# Swapping side chains on a minibinder for the ribonuclease P protein

Our target is the protein component of ribonuclease P from an unclassified Oleiphilus.

Target sequence: MTETSDKTFPKSIRLLNAKDYSEVFSSVDIKISTQFFLCLARKRHDTNPRLGIIVAKKNVRLAVNRNRVKRLLRESFRHHKQDIPSYDIVLLAKHSSNQAEAEKISKELQYVWRKLKQKAKS

Starting minibinder, 84 residues: EEEEEETPEELLELIIDIFLFFPKLVRKEKKKGDPEASPFTKDTIIARFKRLLKRLAPMDGLNVDLDKAQKQMAAAYDAFVKEQ

Folding the sequences together gives this model.
Amino acid sequence: MTETSDKTFPKSIRLLNAKDYSEVFSSVDIKISTQFFLCLARKRHDTNPRLGIIVAKKNVRLAVNRNRVKRLLRESFRHHKQDIPSYDIVLLAKHSSNQAEAEKISKELQYVWRKLKQKAKS
Amino acid sequence: EEEEEETPEELLELIIDIFLFFPKLVRKEKKKGDPEASPFTKDTIIARFKRLLKRLAPMDGLNVDLDKAQKQMAAAYDAFVKEQ
Repeated sequence: MTETSDKTFPKSIRLLNAKDYSEVFSSVDIKISTQFFLCLARKRHDTNPRLGIIVAKKNVRLAVNRNRVKRLLRESFRHHKQDIPSYDIVLLAKHSSNQAEAEKISKELQYVWRKLKQKAKS
Repeated sequence: EEEEEETPEELLELIIDIFLFFPKLVRKEKKKGDPEASPFTKDTIIARFKRLLKRLAPMDGLNVDLDKAQKQMAAAYDAFVKEQ
């Protein structure tokens, strides 16, 4: 059961394999592009959103920085999950996210979630 | 706090990045002992790349040369595999 904390990150809210990612890419419903991220999303018929993360070595060379970006993404997703509509969501980190300040990344992610909710209603 | 719009070149680079991710993911699944793992070959990755580009370009009102983009994706894939 995952109802004990909205901030947990179980496998049920993650894209887990190539097939999961491919399903999003085969039928993108919403595209949001920002300074640090490209967000591609496909509507789900389930109650929970799911998150998949792509941080390419080409864009973020050092592993410590890739792990940092991934951590910030997961934390933001977990924290705001109640406001994120039921979509399968892929976030691709752009080169500009490399060594970007955590506060700026977090603010932009809040914008991404808000925009996703807005576009989901239309 | 703002959406950005990509140029055709920027969009292409982003989608290439997405589909260079798949060879790494497929390789991991295959190493976990599933001989019937993912049908994601070079050709299927390129086909999926074209499909996604055809979906996304119109969302931004962009026209892209799909044949040229396919050649760029194939070259990027080959370079990526060679560096492995």

Every structure here is a prediction, and every effect on binding is computed from those structures rather than measured.

## 1. L14E

We begin in the binder's first helix with L14E, and the mutant scores far below the starting design. L14 rests against the target's L38, L92 and K94. With glutamate there, the prediction can no longer place the binder with confidence. A likely reason is that a charged group gives up water to sit beside leucines and gets little from them in return.

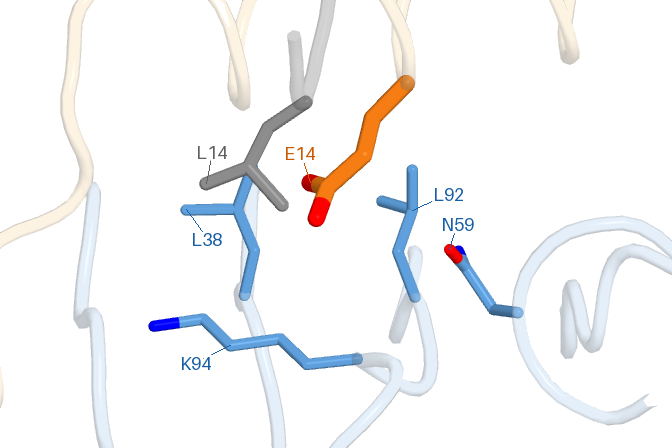
L14E with target L38, N59, L92 and K94, showing the old side chain in gray, the new one in orange and the target's residues in blue. These views use one predicted model apiece and draw its polar contacts as dashes; some don't hold up in repeat predictions, and the text doesn't count them.

## 2. F22V+D60M

Next we pair a swap in each of the first two helices, F22V+D60M. Predicted affinity falls sharply. The binder's F22 spans target A18, Y21, S22 and F25, whereas valine reaches only F25. Methionine at binder position 60 still touches target K31 but cannot form the aspartate's salt bridge, and binder E6 loses its bridge to that lysine too. Either swap could be responsible.

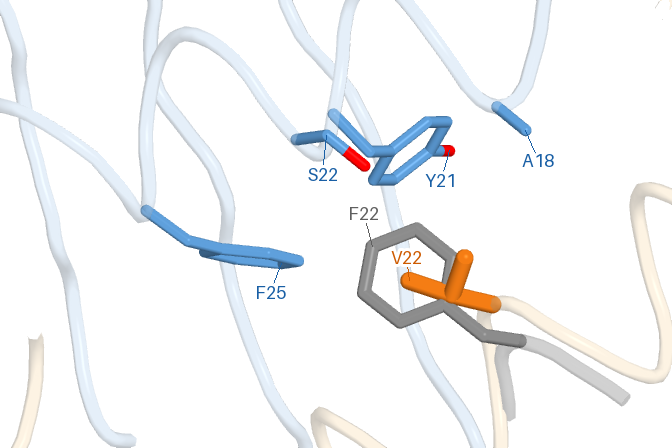
F22V beside target A18, Y21, S22 and F25.

## 3. L14R

What about a positive charge at binder position 14? L14R comes out far behind in the prediction. The leucine's fit against target L38, L92 and K94 again gives way to an uncertain placement of the binder. Since both charges fare badly, we can infer that this patch prefers a nonpolar side chain.

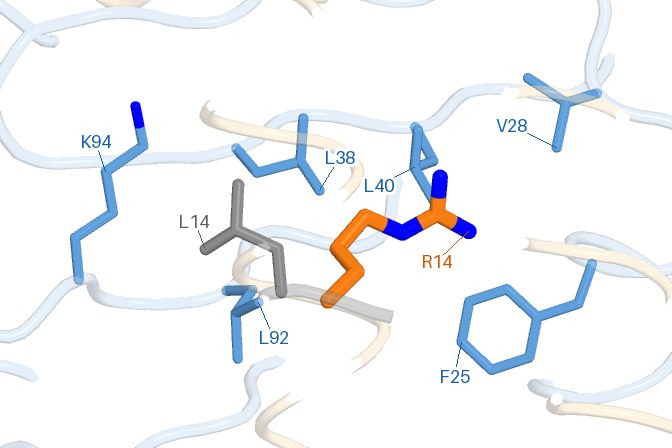
L14R, laid onto the earlier design's pose, among target F25, V28, L38, L40, L92 and K94.

## 4. E6K+E29S

The mutant E6K+E29S scores well below the starting design. In the binder's opening loop, E6 forms salt bridges with target K31 and K94 and a hydrogen bond with S33. In the first helix, E29 lies against target N17 and A18 and hydrogen-bonds to the A18 backbone. Neither replacement keeps a stable contact, and the binder shifts. Lysine is plausibly repelled by the target's lysines and serine may be too short, but we cannot separate the effects.

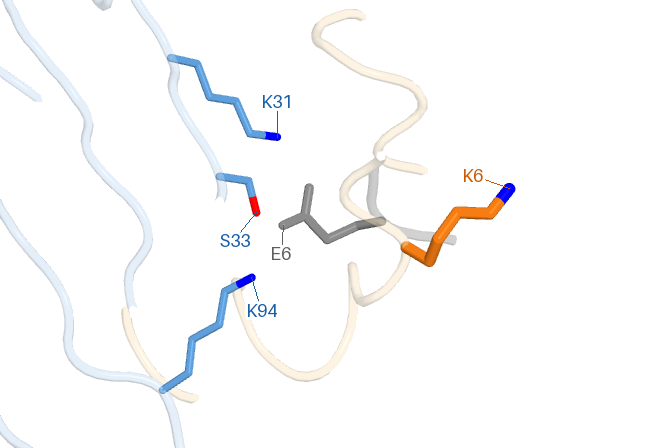
E6K with target K31, S33 and K94.

## 5. L52K

Moving to the binder's second helix, we have L52K, and predicted affinity falls steeply. The leucine leans on the ring of target F25. With lysine, no reliable arrangement of the complex emerges, so we have no new contacts to read. Presumably a charged tip is poorly accommodated on this hydrophobic surface.

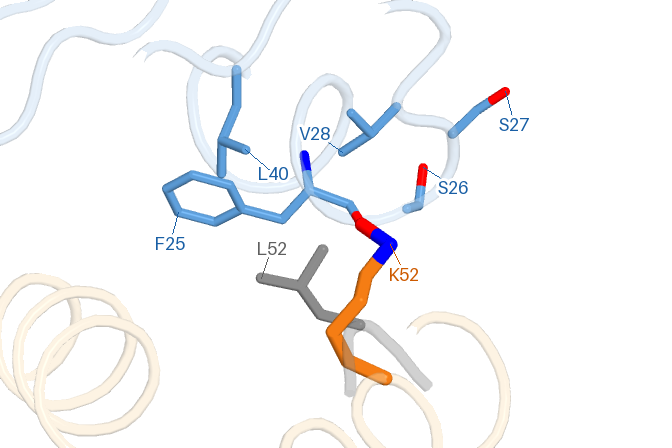
L52K near target F25, S26, S27, V28 and L40.

## 6. R48L

One turn back along that helix comes R48L, which scores above the starting design. Arginine offers a hydrogen bond to target S22. Leucine gives that up and settles against S22, F25 and S26, probably extending the nonpolar cover around the target's phenylalanine. Notice that the mutant gains even though binder E3 loses its salt bridge to target K115. We carry R48L forward as the best design so far.

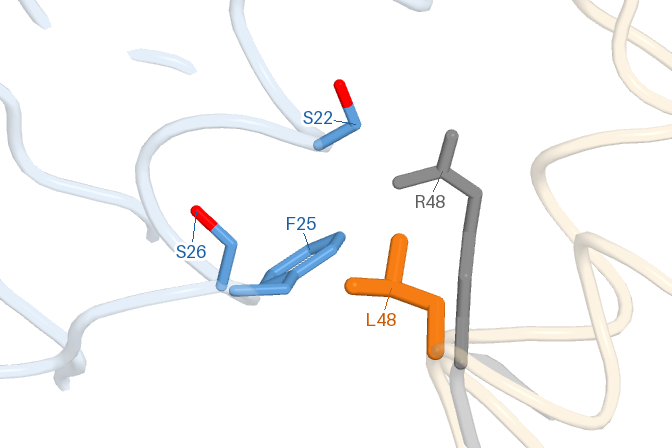
R48L with target S22, F25 and S26.

## 7. E2P

Adding E2P in the opening loop leaves predicted affinity essentially unchanged. The glutamate only grazes target S33, T34 and Y111, while proline sits against the Y111 ring. Next door, binder E3 rearranges, regaining its salt bridge to target K115 but losing other contacts. These changes seem to balance, and the swap is not kept here.

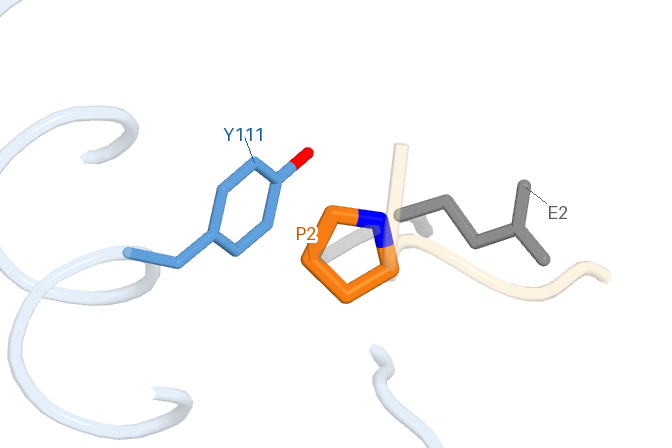
E2P next to target Y111.

## 8. L14E

Now L14E returns, this time with R48L in place, and it comes out behind the best design so far in the prediction. Here we can inspect the contacts. The glutamate stays against target L92 and K94 and forms a salt bridge with the lysine, but it loses the leucine's contact with L38. Apparently the new ion pair does not repay the lost hydrophobic fit.

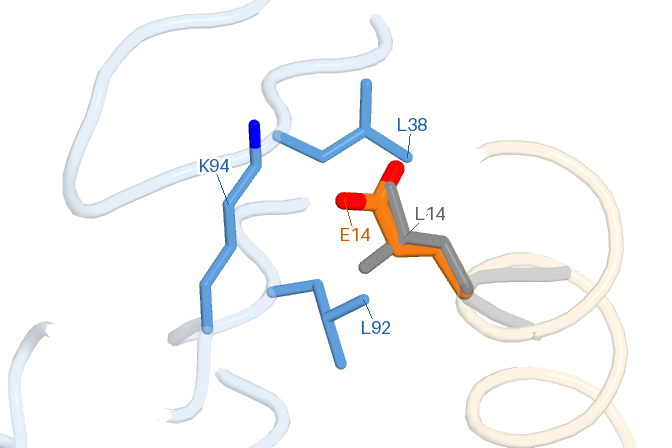
L14E with target L38, L92 and K94.

## 9. E4L+L52I

With E4L+L52I, predicted affinity falls. Binder position 4 keeps its main-chain hydrogen bond to target S33, but leucine loses the glutamate's contact with Q35 and its salt bridge to K94. At binder position 52, isoleucine still meets target F25 and trades L40 for V28. Isoleucine branches closer to the backbone than leucine, so shape may matter here, though the loop swap could equally explain the drop.

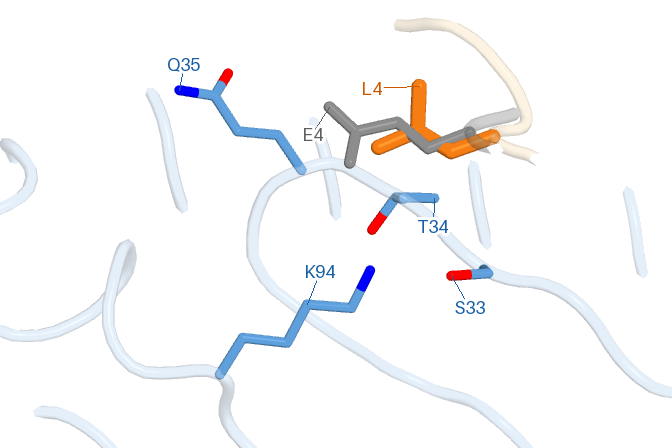
E4L alongside target S33, T34, Q35 and K94.

## 10. E4V+L14E

The pair E4V+L14E scores about level with the best design so far. Valine keeps the main-chain bond to target S33 and nestles against S33 and T34, giving up Q35 and the bridge to K94. Binder E14 loses target L38, touches L92 and bridges to K94. Remember that L14E alone costs something on this background, so E4V appears to offset it, perhaps because the glutamates no longer compete for one lysine. Neither swap is retained.

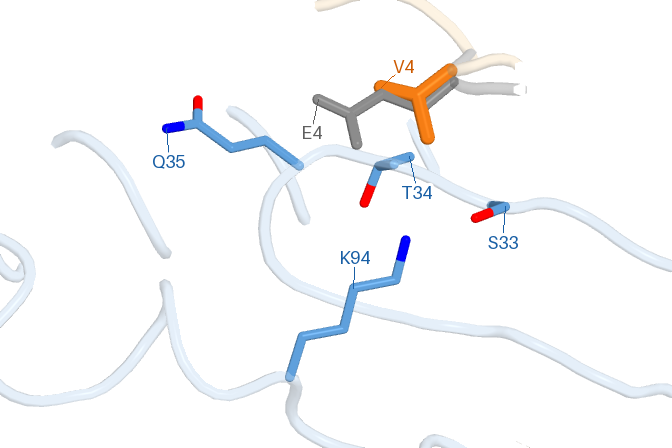
E4V alongside target S33, T34, Q35 and K94.

## 11. E3D+R51S

Both swaps in E3D+R51S shorten a side chain, and the mutant scores below the best design so far. Binder E3 lies against target I32, Y111 and K115 and bridges to K119. Aspartate hydrogen-bonds to Y111 and bridges to K115 instead, without that close packing. In the second helix, serine loses the arginine's hold on target S26, including a hydrogen bond to its backbone. Lost reach at either site could account for the result.

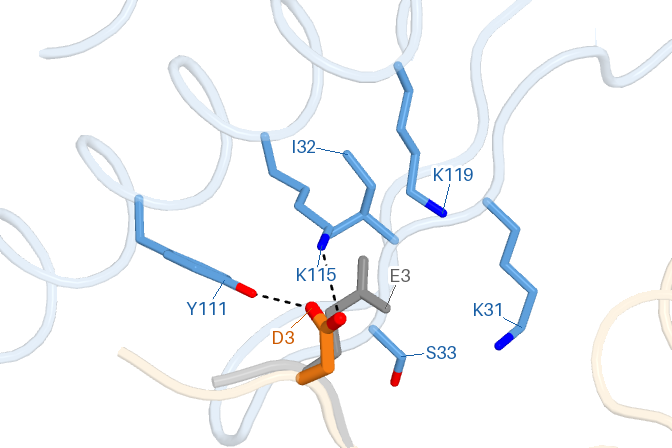
E3D among target K31, I32, S33, Y111, K115 and K119.

## 12. A76E

Over in the binder's third helix, A76E makes no appreciable difference to predicted affinity. Neither alanine nor glutamate keeps any lasting contact with the target, so that is understandable. The salt bridge from binder E1 to target R114 also disappears, suggesting that it contributes little. We stay with alanine.

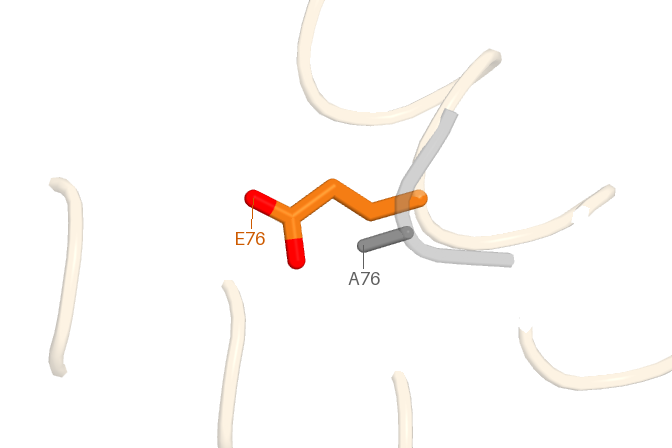
A76E, with no target residue close enough to be drawn.

## 13. F21M+L56K

The mutant F21M+L56K lands far behind in the prediction. On the first helix, F21 touches target Y21 and I54, and methionine retains only I54. On the second, L56 fits against target V28, K31 and L40, and lysine lets go of them all, possibly because its charge suits neither the nonpolar residues nor K31. Both helices lose packing at once, so we cannot assign the cost to one swap.

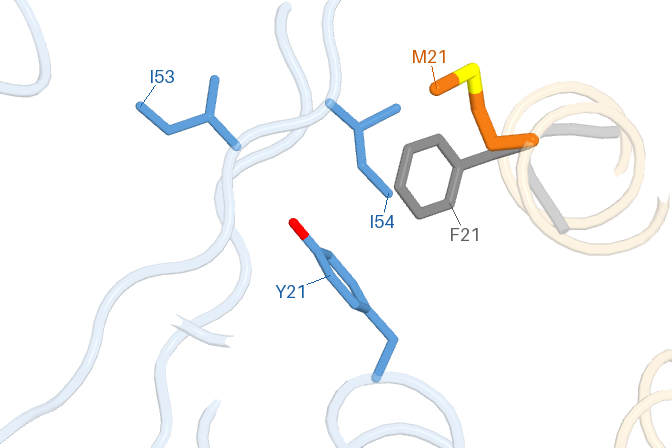
F21M with target Y21, I53 and I54.

## 14. F22L

Does binder position 22 need a ring? F22L scores about the same as the best design so far. Leucine holds on to target A18 and F25 while losing Y21 and S22, so a sizeable aliphatic side chain seems sufficient. The earlier drop with F22V+D60M may therefore reflect valine's smaller size, the accompanying swap, or both. The phenylalanine stays.

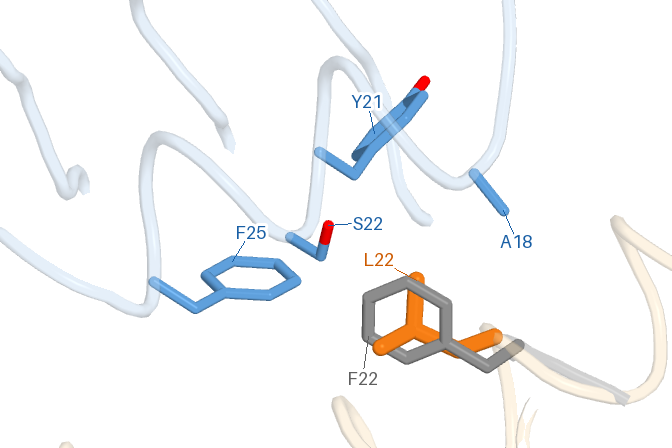
F22L beside target A18, Y21, S22 and F25.

## 15. E1I+L11I

Predicted affinity falls with E1I+L11I. At the binder's very tip, isoleucine keeps the contact with target Y111 and adds K107 and E108, but loses the salt bridge to R114. Binder position 11, in the first helix, only brushes target K31 before and after. We have already seen that bridge vanish without penalty, so the contacts do not really explain this result.

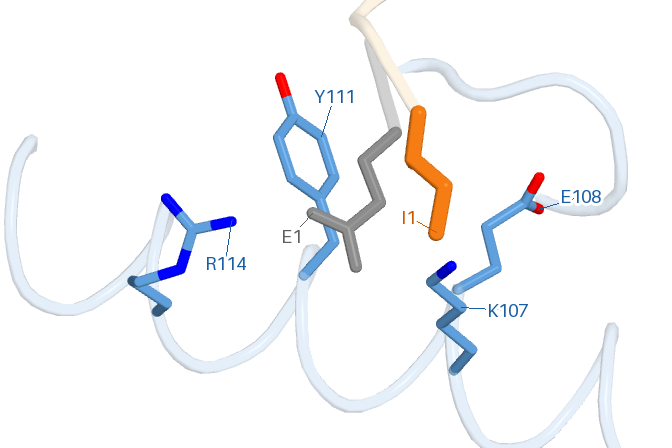
E1I near target K107, E108, Y111 and R114.

## 16. E29D

Here is a conservative swap, E29D, and predicted affinity holds steady. Although aspartate is one carbon shorter, it preserves both the contact with target N17 and the hydrogen bond to the A18 backbone. Either acid can apparently present its carboxylate to the start of this target helix. We keep the glutamate.

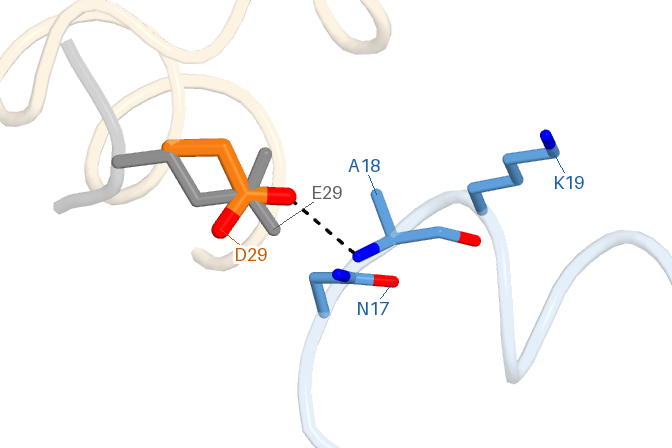
E29D with target N17, A18 and K19.

## 17. E29N+L52R

The combination E29N+L52R scores far below the best design so far. Asparagine loses the hydrogen bond to target A18 and merely skims L16 and N17. Arginine remains on target F25 but exchanges L40 for S26, while binder F22 comes off F25 and binder F40 and L48 come off target S22. That echoes L52K and suggests that charge disturbs this hydrophobic cluster, although the asparagine may share the blame.

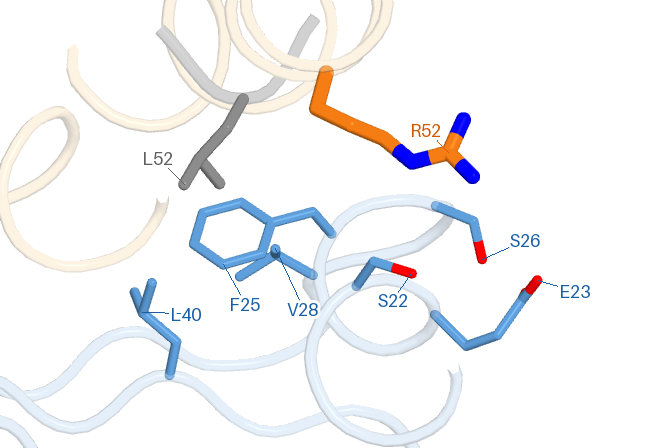
L52R among target S22, E23, F25, S26, V28 and L40.

## 18. E2P+I18L

Now take E2P+I18L, for which predicted affinity rises. Proline again rests on target Y111, and binder E3 regains its bridge to K115. In the first helix, leucine keeps the isoleucine's contacts with target F25 and L92 but drops I54, while neighboring binder D17 gains contact with L92. Since E2P alone is neutral, we can suspect I18L, by itself or together with the proline, perhaps through an easier fit of the helix. Both swaps join R48L in the best design so far.

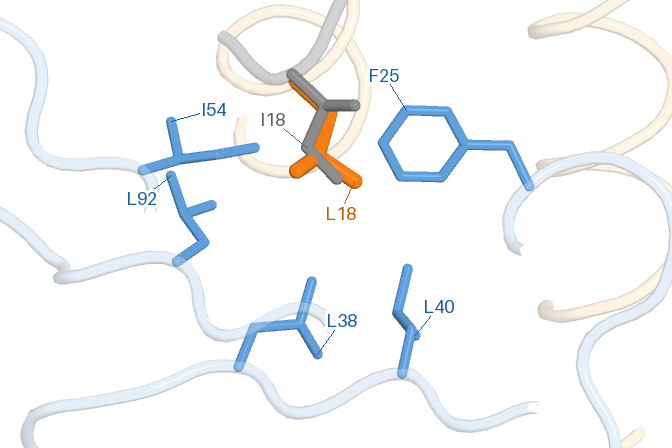
I18L with target F25, L38, L40, I54 and L92.

## 19. R55K

The swap R55K keeps a positive charge in the second helix, and it comes out behind in the prediction. Both side chains make only glancing contact with target V28. Elsewhere, binder F49 loses its contact with target F25, while other contacts appear, including a salt bridge from binder E13 to target K58. These mixed changes offer no clear explanation, and arginine stays.

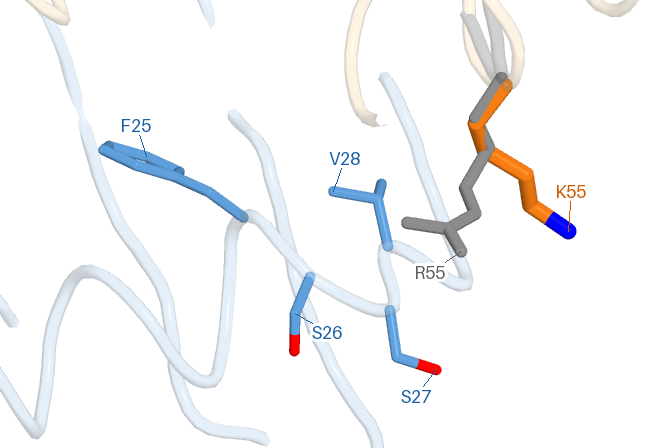
R55K near target F25, S26, S27 and V28.

## What this target wants from a binder

The best design overall carries E2P+I18L+R48L. It scores far above the starting design, and its interface is predicted with confidence.

Final sequence: EPEEEETPEELLELIIDLFLFFPKLVRKEKKKGDPEASPFTKDTIIALFKRLLKRLAPMDGLNVDLDKAQKQMAAAYDAFVKEQ

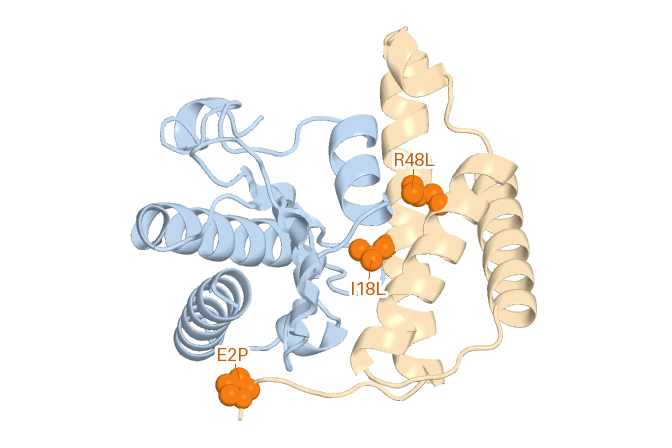
The whole final complex, with the target in pale blue, the binder in pale orange and the side chains of E2P, I18L and R48L as orange spheres.

So what should we take away? Above all, the predictions favor nonpolar cover over target F25 and the neighboring strand residues L38, L40 and L92. Binder L18, F22, L48, F49 and L52 surround that phenylalanine, with L14, F21 and L56 extending the surface. Leucine is the favored choice among those tried at binder positions 14, 48 and 52, and probably at 18, while position 22 accepts either phenylalanine or leucine.

Around that core, the predictions favor acidic side chains facing the target's lysines. Binder E3 pairs with target K115 and K119, binder E6 with target K31 and K94, binder D17 with target K58, and binder D60 with target K31. Binder position 29 can use either acid to meet the target's A18 backbone, and position 4 holds target S33 through its main chain with each side chain tried.

As for what to avoid, the predictions disfavor positive charge at binder positions 14 and 52, and possibly at 6 and 56, where it appears only in paired swaps. Glutamate at 14 breaks even only alongside E4V, and arginine is preferred to lysine at 55. On this target's hydrophobic patch, a well-fitted leucine generally does more for predicted affinity than a charged residue, even one that brings a hydrogen bond or a salt bridge.